The target is an oxidoreductase from Ktedonobacterales, and the sequence shown may be a single domain of it.

Target sequence: MDIQDKVVIITGASGGIGLATARLFAQAGAKVALAARSADALRTIVNELHEQHREAIAVPTDMSNQDAIETMVDSVFQQYGRIDILINNAGQAVSGKVADVDIDQFRQIFELNVLGPVEAMQAIIPKMRQNGGGLIINVGSIVSKMTIPGIGIYSATKVALDKISDTAREELAADNIRINNVPS

Starting minibinder, 67 residues: DDDDEEELLEEFKAALKILFSRAESGDEDADEKLAKLLFVYVRFIFNDDGDDEDDEESAERIREILQ

Predicted starting complex, target first:
């Protein structure tokens, strides 16, 4: 099994699971594009990886903005000539009762947690077809399987992402593009 | 063979659910463990020449991560 020289895009890569995952892939010899909003945080991380002689680039990106997502994918493709793995990890939890939700906030969370991953997949899929396939991992949450008062809006975004992932997996199997939602 | 691969995939899914639950409950080590599990999962999926030894290594690695 060989991750060496595979090109991996990780969103939400400036902290938490995204950052830890980016470091592991880089240590294994992958070329890692770290996407997140904070250019300063990403630059610090990429400088550390470069000191370790790893391949990485910082790609500051607002994952709630379709044009930014398209630009991010294009710049990674221009830098490395291929994209093998997309890890859609960017997202935001939100709390609030259904009766009290700010609809503008709900639109923003839906943009980030659902449309962002879809837009990233749409931008990546033509590149993966050129390479003869690829892997997309959509990071969800256990709350998509649960009913918990106070997080219904957040969990609804994760249910939407789960269903979209399941459907895309069937649609893209013929392209050798594998899509996994985790946890599923 | 295909049955063994499906069992290992189910073991990955079960481990992912455990670690996501721990992370969402505030377990400080869960982010690092989730990243390790995602990494092993990606390597498993990219294994074009999968054999029984690679599957057992992956299963052992999953159990180590969960400790």

The site spans a helical face of the target (I17 to A28), neighboring strands (including L135, I137, R178 and V182) and loops near both ends of the chain. All structures and binding effects here are computed estimates, untested by experiment. Each variant is compared with the parent, the best design so far, and substitution positions always refer to the binder.

## Positions 45 and 47

Does changing I to D at position 45 and N to D at position 47 gain affinity? No, predicted affinity falls. In the parent, I45 rests against target L135 and R178, with a backbone hydrogen bond to R178, while N47 touches target M1. The variant cannot be placed reliably, so its contacts are unknown. Charge beside these greasy side chains may be costly.

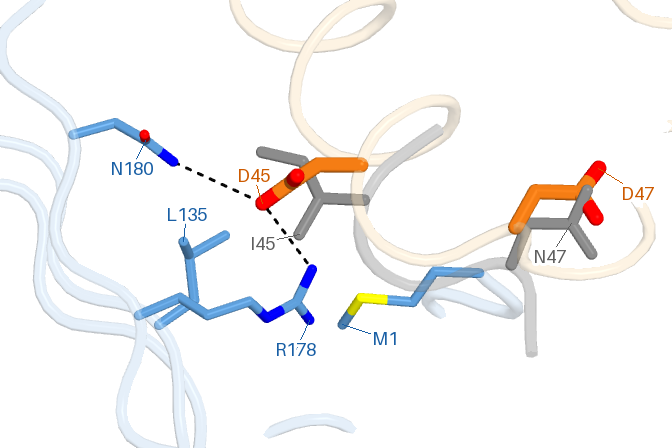
I to D at position 45 and N to D at position 47 near target M1, L135 and R178, with old side chains gray, new ones orange and target residues blue. The close-ups each come from a single predicted structure, whose polar contacts are dashed; the text counts only contacts that most of the models share.

## Positions 20 and 42

Would a variant with F to M at position 20 and V to L at position 42 outcompete the parent? No, it would be expected to lose. F20 lies on target V139, V182 and P183, and V42 on target F25, L135 and I137. No dependable pose emerges. Both replacements are hydrophobic, which suggests that shape matters at one position or both.

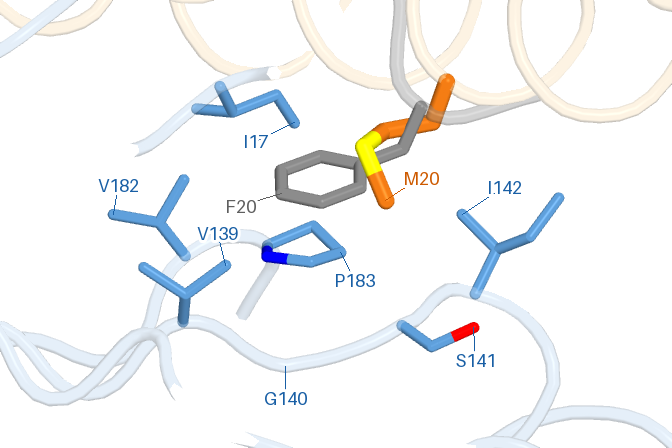
F to M at position 20 near target V139, V182 and P183.

## Positions 24, 46 and 47

Do E to A at position 24, F to H at position 46 and N to H at position 47 compromise binding? Yes, predicted binding weakens. Alanine cannot make E24's hydrogen bond to target S141, and histidine is more polar than F46, which meets target M1, K6, I85 and L135. With the variant's position uncertain, no single cause stands out.

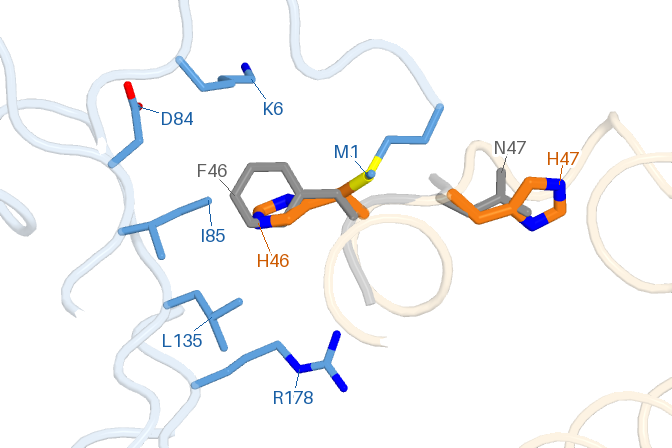
F to H at position 46 and N to H at position 47 near target M1, K6, I85 and L135.

## Positions 32, 34 and 36

Do E to D at position 32, L to N at position 34 and K to N at position 36 raise affinity? No, modeled affinity drops. E32 only grazes target A20, but L34 covers target I17 and K36 lies against target L24. The variant finds no convincing placement, and short, polar asparagines probably cover those nonpolar residues poorly.

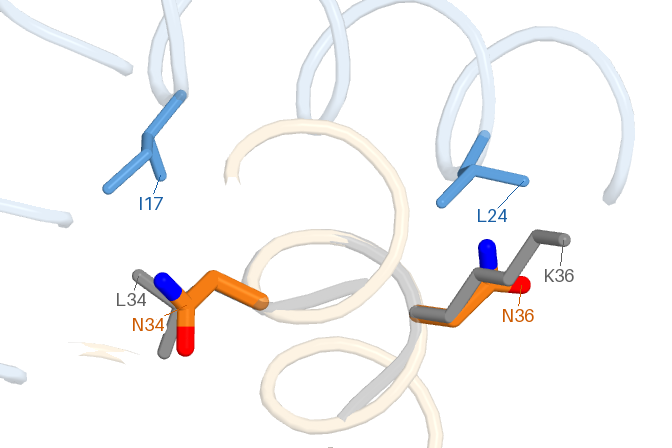
L to N at position 34 and K to N at position 36 near target I17 and L24.

## Positions 17, 35 and 45

Would K to E at position 17, A to Q at position 35 and I to L at position 45 give a stronger competitor? No, the variant is predicted to lose badly. Its pose is unresolved. Glutamine may crowd target A20 and T21, where A35 sits, but the charge reversal near target I142 or the reshaped side chain against target L135 could also contribute.

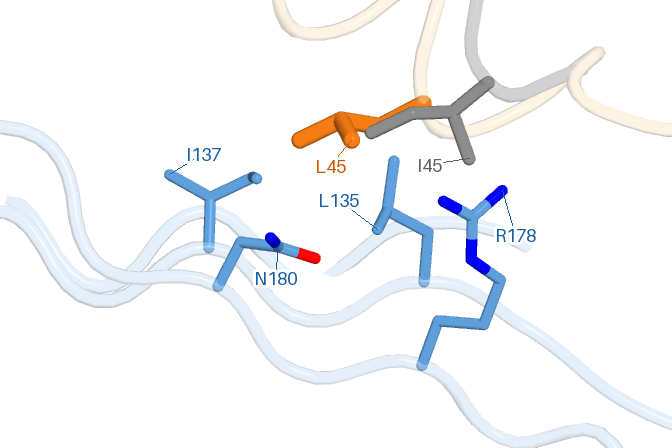
I to L at position 45 near target L135 and R178.

## Position 24

Does E to D at position 24 compromise binding? No, it matches the parent in the prediction. The shorter acid still hydrogen bonds to target S141, so either length appears to serve. The parent is retained.

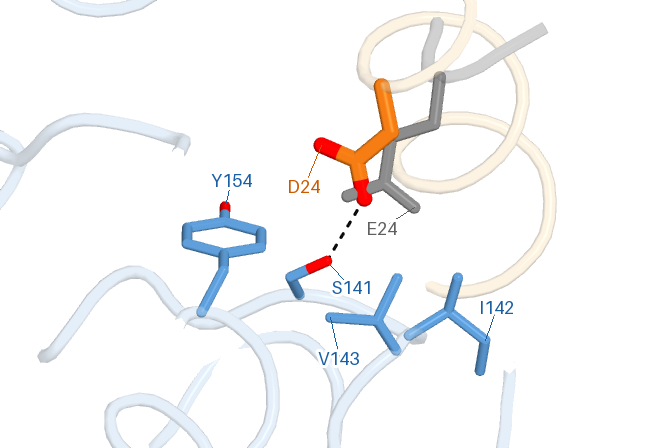
E to D at position 24 near target S141, I142 and V143.

## Position 35

Is A to R at position 35 a gain-of-affinity substitution? No, predicted affinity falls sharply. Alanine's methyl group nestles against target A20 and T21, whereas the arginine variant has no reliable pose. There is probably too little room here, an inference that also fits the earlier glutamine variant.

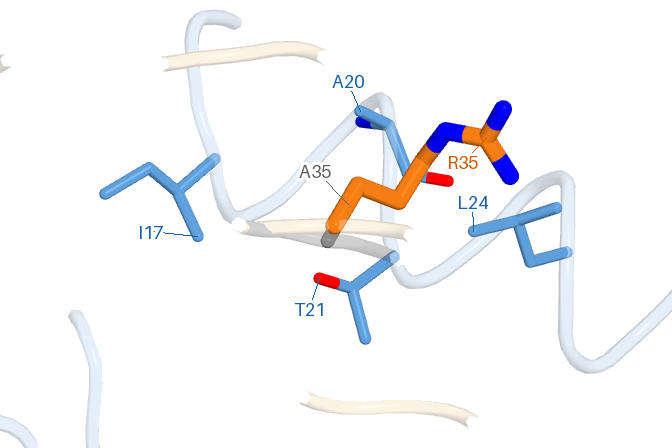
A to R at position 35 near target A20 and T21, with the variant overlaid on the parent's pose.

## Positions 24 and 31

Would a variant with E to T at position 24 and D to S at position 31 outcompete the parent? No, it would be expected to lose. Threonine may not reach target S141, and serine offers less surface than D31 to target G16 and I17. The modeled placement is too uncertain to check either idea.

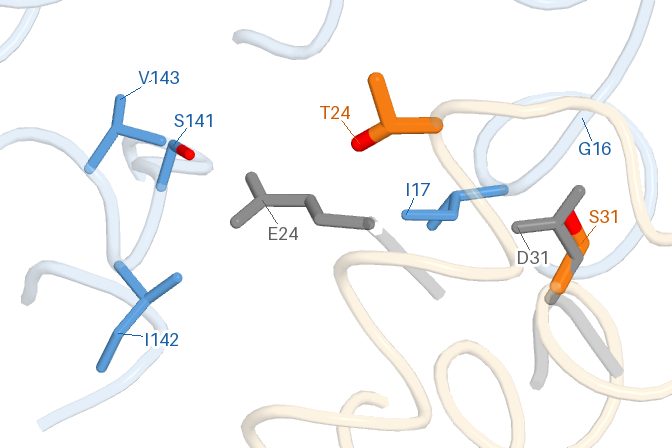
E to T at position 24 and D to S at position 31 near target S141, G16 and I17.

## Position 24 again

Does E to L at position 24 compromise binding? Yes, computed binding is weaker. No trustworthy pose is found, but leucine's side chain cannot hydrogen bond to target S141. Among the replacements tried here, only aspartate preserves predicted binding, which points to a preference for an acid.

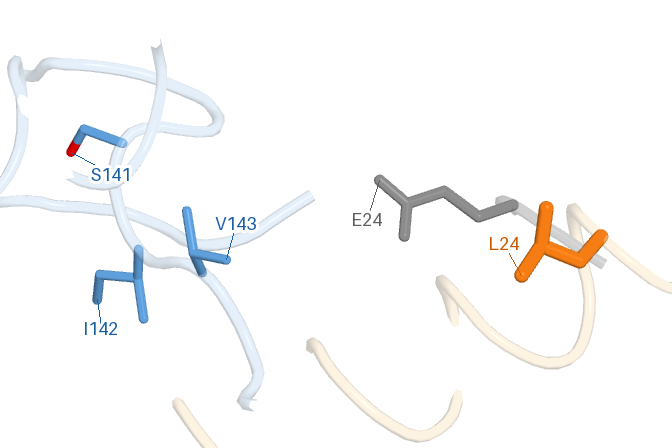
E to L at position 24 near target S141, I142 and V143.

## Position 46

Is F to I at position 46 a gain-of-affinity substitution? Yes, predicted affinity improves greatly. The ring lay against target M1, K6, I85 and L135, while isoleucine meets target I3 instead. Binder F39 also reaches I3 and E24 settles against target S141, although N47 leaves target M1. A smaller hydrophobic side chain may let the helix seat better. This variant becomes the parent.

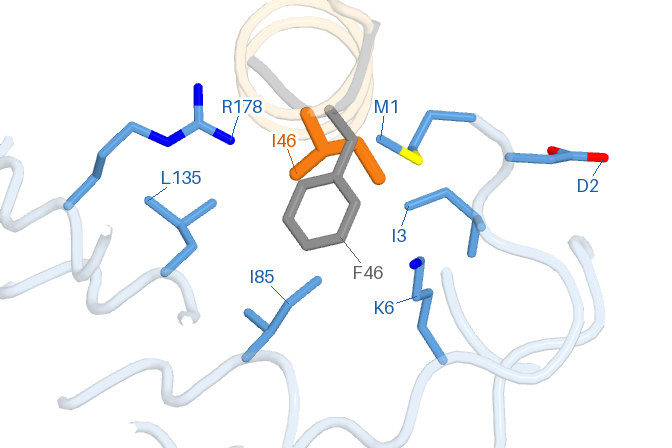
F to I at position 46 near target M1, I3, K6, I85 and L135.

## Position 5

Would the variant with E to A at position 5 outcompete the parent? Plausibly not, as the two look evenly matched in the models. Neither residue makes lasting contact with the target, and the parent stays.

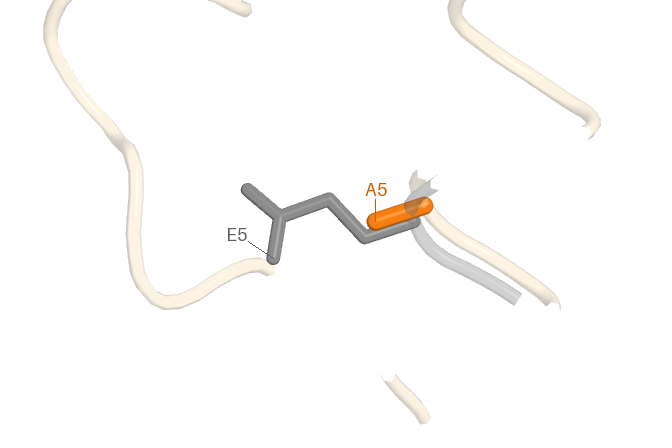
E to A at position 5, with no target residue close enough to show.

## Positions 61 and 67

Do R to A at position 61 and Q to N at position 67 compromise binding? No, predicted binding improves. Neither position holds a steady target contact before or after. Binder D48 gains a salt bridge to target R178, but the contacts do not reveal how the substitutions bring that about. Both are carried forward.

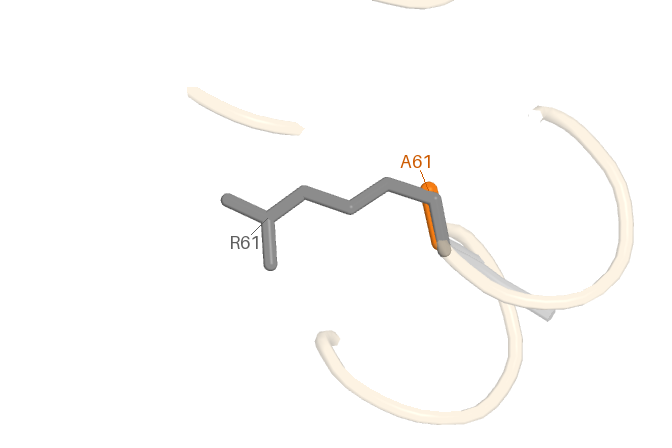
R to A at position 61, with no target residue nearby to draw.

## Positions 31, 34 and 39

Do D to M at position 31, L to I at position 34 and F to Y at position 39 gain affinity? No, modeled affinity is much lower. M31 presses more fully on target G16 and I17, and I34 keeps the contact with I17. Y39 retains target I3, F25 and A28 but leaves target L24, and binder V42 loses target I137. Tyrosine's hydroxyl may suit this nonpolar patch poorly, though the contacts do not explain so large a drop.

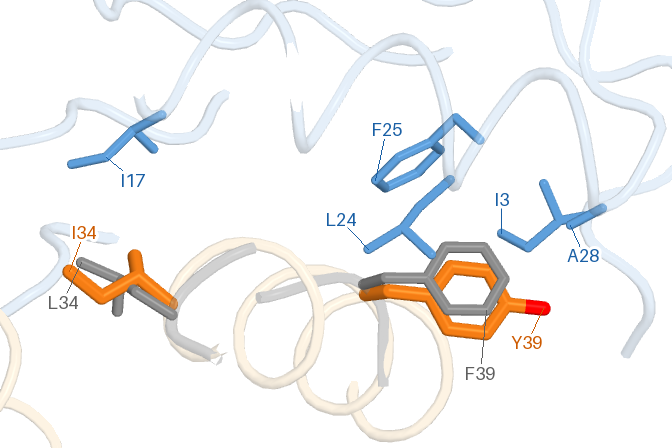
L to I at position 34 and F to Y at position 39 near target I3, I17, L24, F25 and A28.

## Positions 16, 39 and 41

Would L to F at position 16, F to L at position 39 and Y to F at position 41 give a stronger competitor? Yes, the variant is predicted to win. F16 adds target P183 to the existing contact with V182. L39 keeps target I3, F25 and A28 while leaving L24. F41 gives up tyrosine's hydrogen bond to target N180 and its contact with V182, and lies against I137 and N180.

Elsewhere, binder L38 takes over target I137 from V42, and R43 forms a salt bridge with target D2. Better nonpolar fit may outweigh the lost hydrogen bond, but no substitution can be credited alone. All three enter the parent.

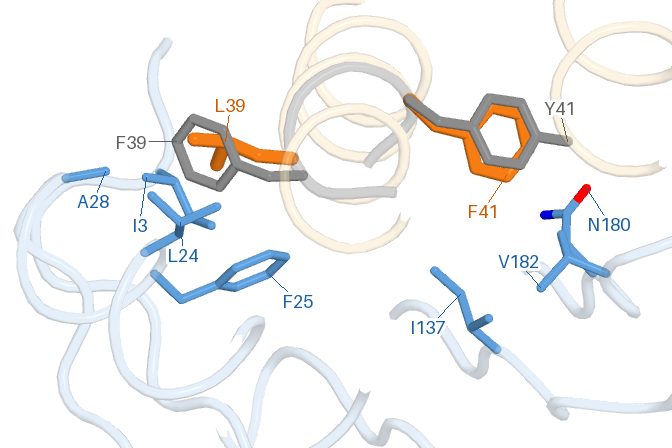
F to L at position 39 and Y to F at position 41 near target I3, F25, A28, I137 and N180.

## Positions 31 and 52

Do D to P at position 31 and D to S at position 52 compromise binding? No, predicted binding holds level. Proline meets target G16 and I17 as aspartate does, suggesting that the charge is dispensable, and position 52 stays off the interface. Neither substitution is kept.

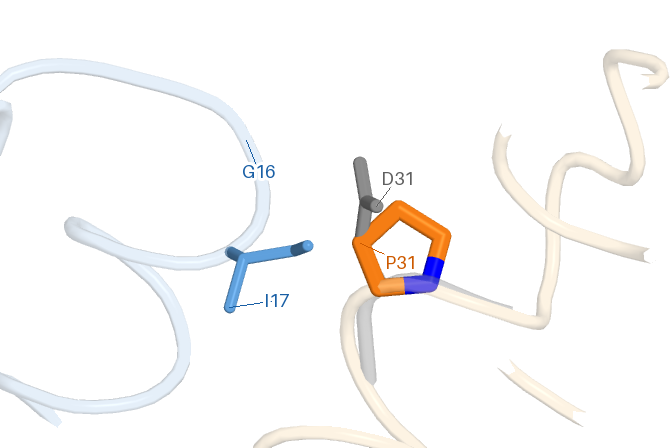
D to P at position 31 near target G16 and I17.

## Positions 13, 21 and 39

Do K to Y at position 13, S to V at position 21 and L to A at position 39 raise affinity? No, computed affinity declines. Y13 gains a hydrogen bond to target N180 and firmer contact with S184, and V21 leans more fully on target I142. However, A39 keeps only target F25, losing I3 and A28. Binder V42 picks up I3, but the shrunken side chain at position 39 may leave a costly gap.

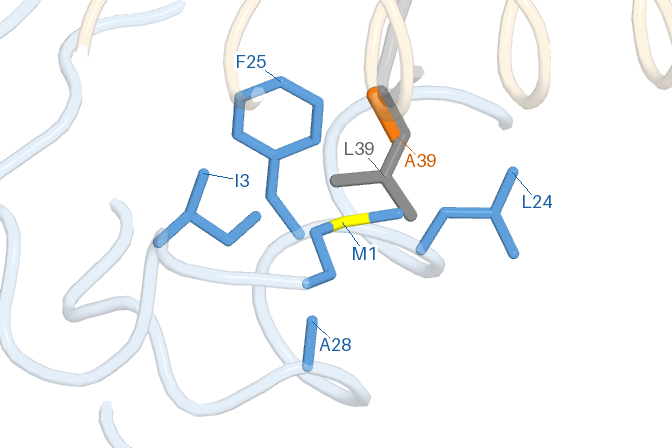
L to A at position 39 near target I3, F25 and A28.

## Position 25

Would the variant with S to Q at position 25 outcompete the parent? Plausibly not, since their predicted binding is about equal. Neither side chain steadily engages the target. Binder E24 loses some packing against target S141 at no evident cost, and the parent stays.

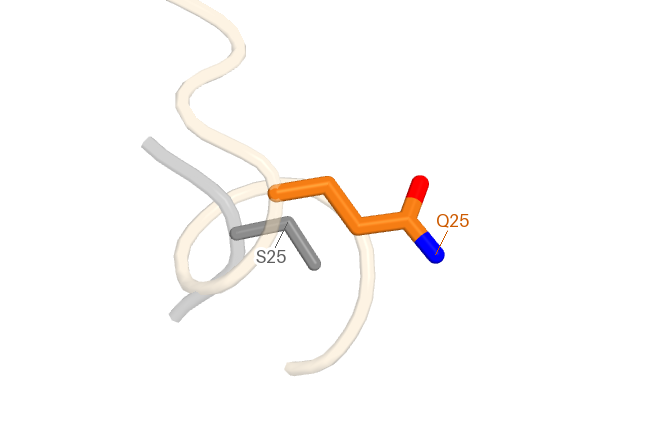
S to Q at position 25, with no target residue in drawing range.

## Positions 6, 21 and 31

Do E to R at position 6, S to A at position 21 and D to P at position 31 compromise binding? No, the variant is predicted to match the parent. Position 6 remains off the interface, position 21 still just brushes target I142, and proline again preserves contact with target G16 and I17. None is carried forward.

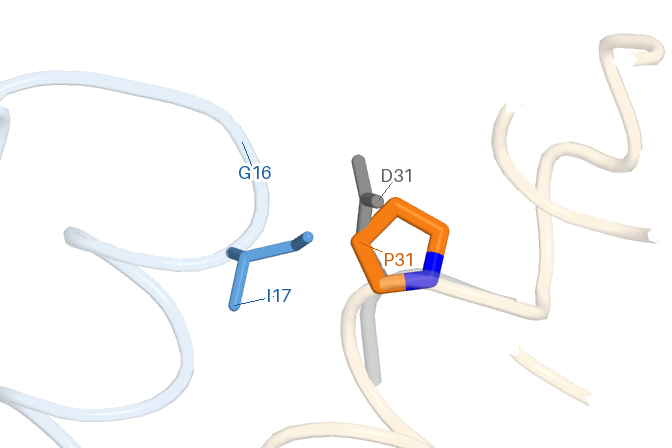
D to P at position 31 beside target G16 and I17.

## What the target wants

The best design combines L to F at position 16, F to L at position 39, Y to F at position 41, F to I at position 46, R to A at position 61 and Q to N at position 67. It is predicted to bind far better than the start, with a confidently modeled interface.

Final sequence: DDDDEEELLEEFKAAFKILFSRAESGDEDADEKLAKLLLVFVRFIINDDGDDEDDEESAEAIREILN

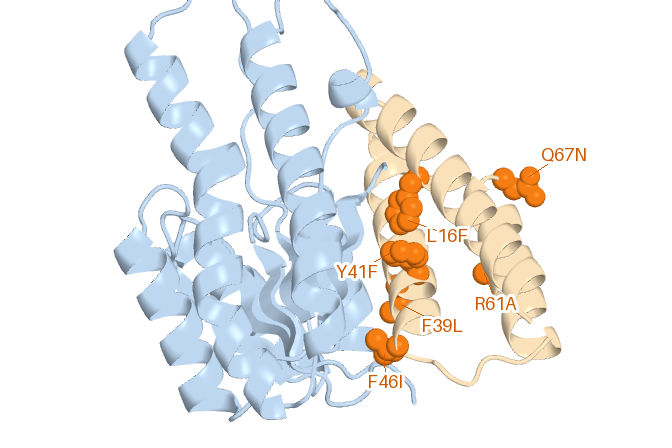
The final complex, with the target pale blue, the binder pale orange and side chains that differ from the start as orange spheres.

The predictions favor a well-fitted hydrophobic face. Binder F16 and F20 cover target V182 and P183, L34 covers target I17, and L39 fills the patch at target I3, F25 and A28. Binder L38, F41, V42 and I45 lie across the strands bearing target L135 and I137. The clearest single gain comes from isoleucine in place of phenylalanine at position 46, although it is not among the final model's main contacts.

Position 35 appears to need a very small side chain against target A20 and T21, and position 24 an acid that hydrogen bonds to target S141. Salt bridges from binder R43 to target D2 and from binder D48 to target R178 complete the interface, while position 31 tolerates aspartate or proline.

The models argue against a bulky residue at position 35 or a nonpolar one at position 24. Less certainly, because these substitutions came in groups, they also disfavor polar residues at positions 34, 45 and 46, and alanine or tyrosine at position 39.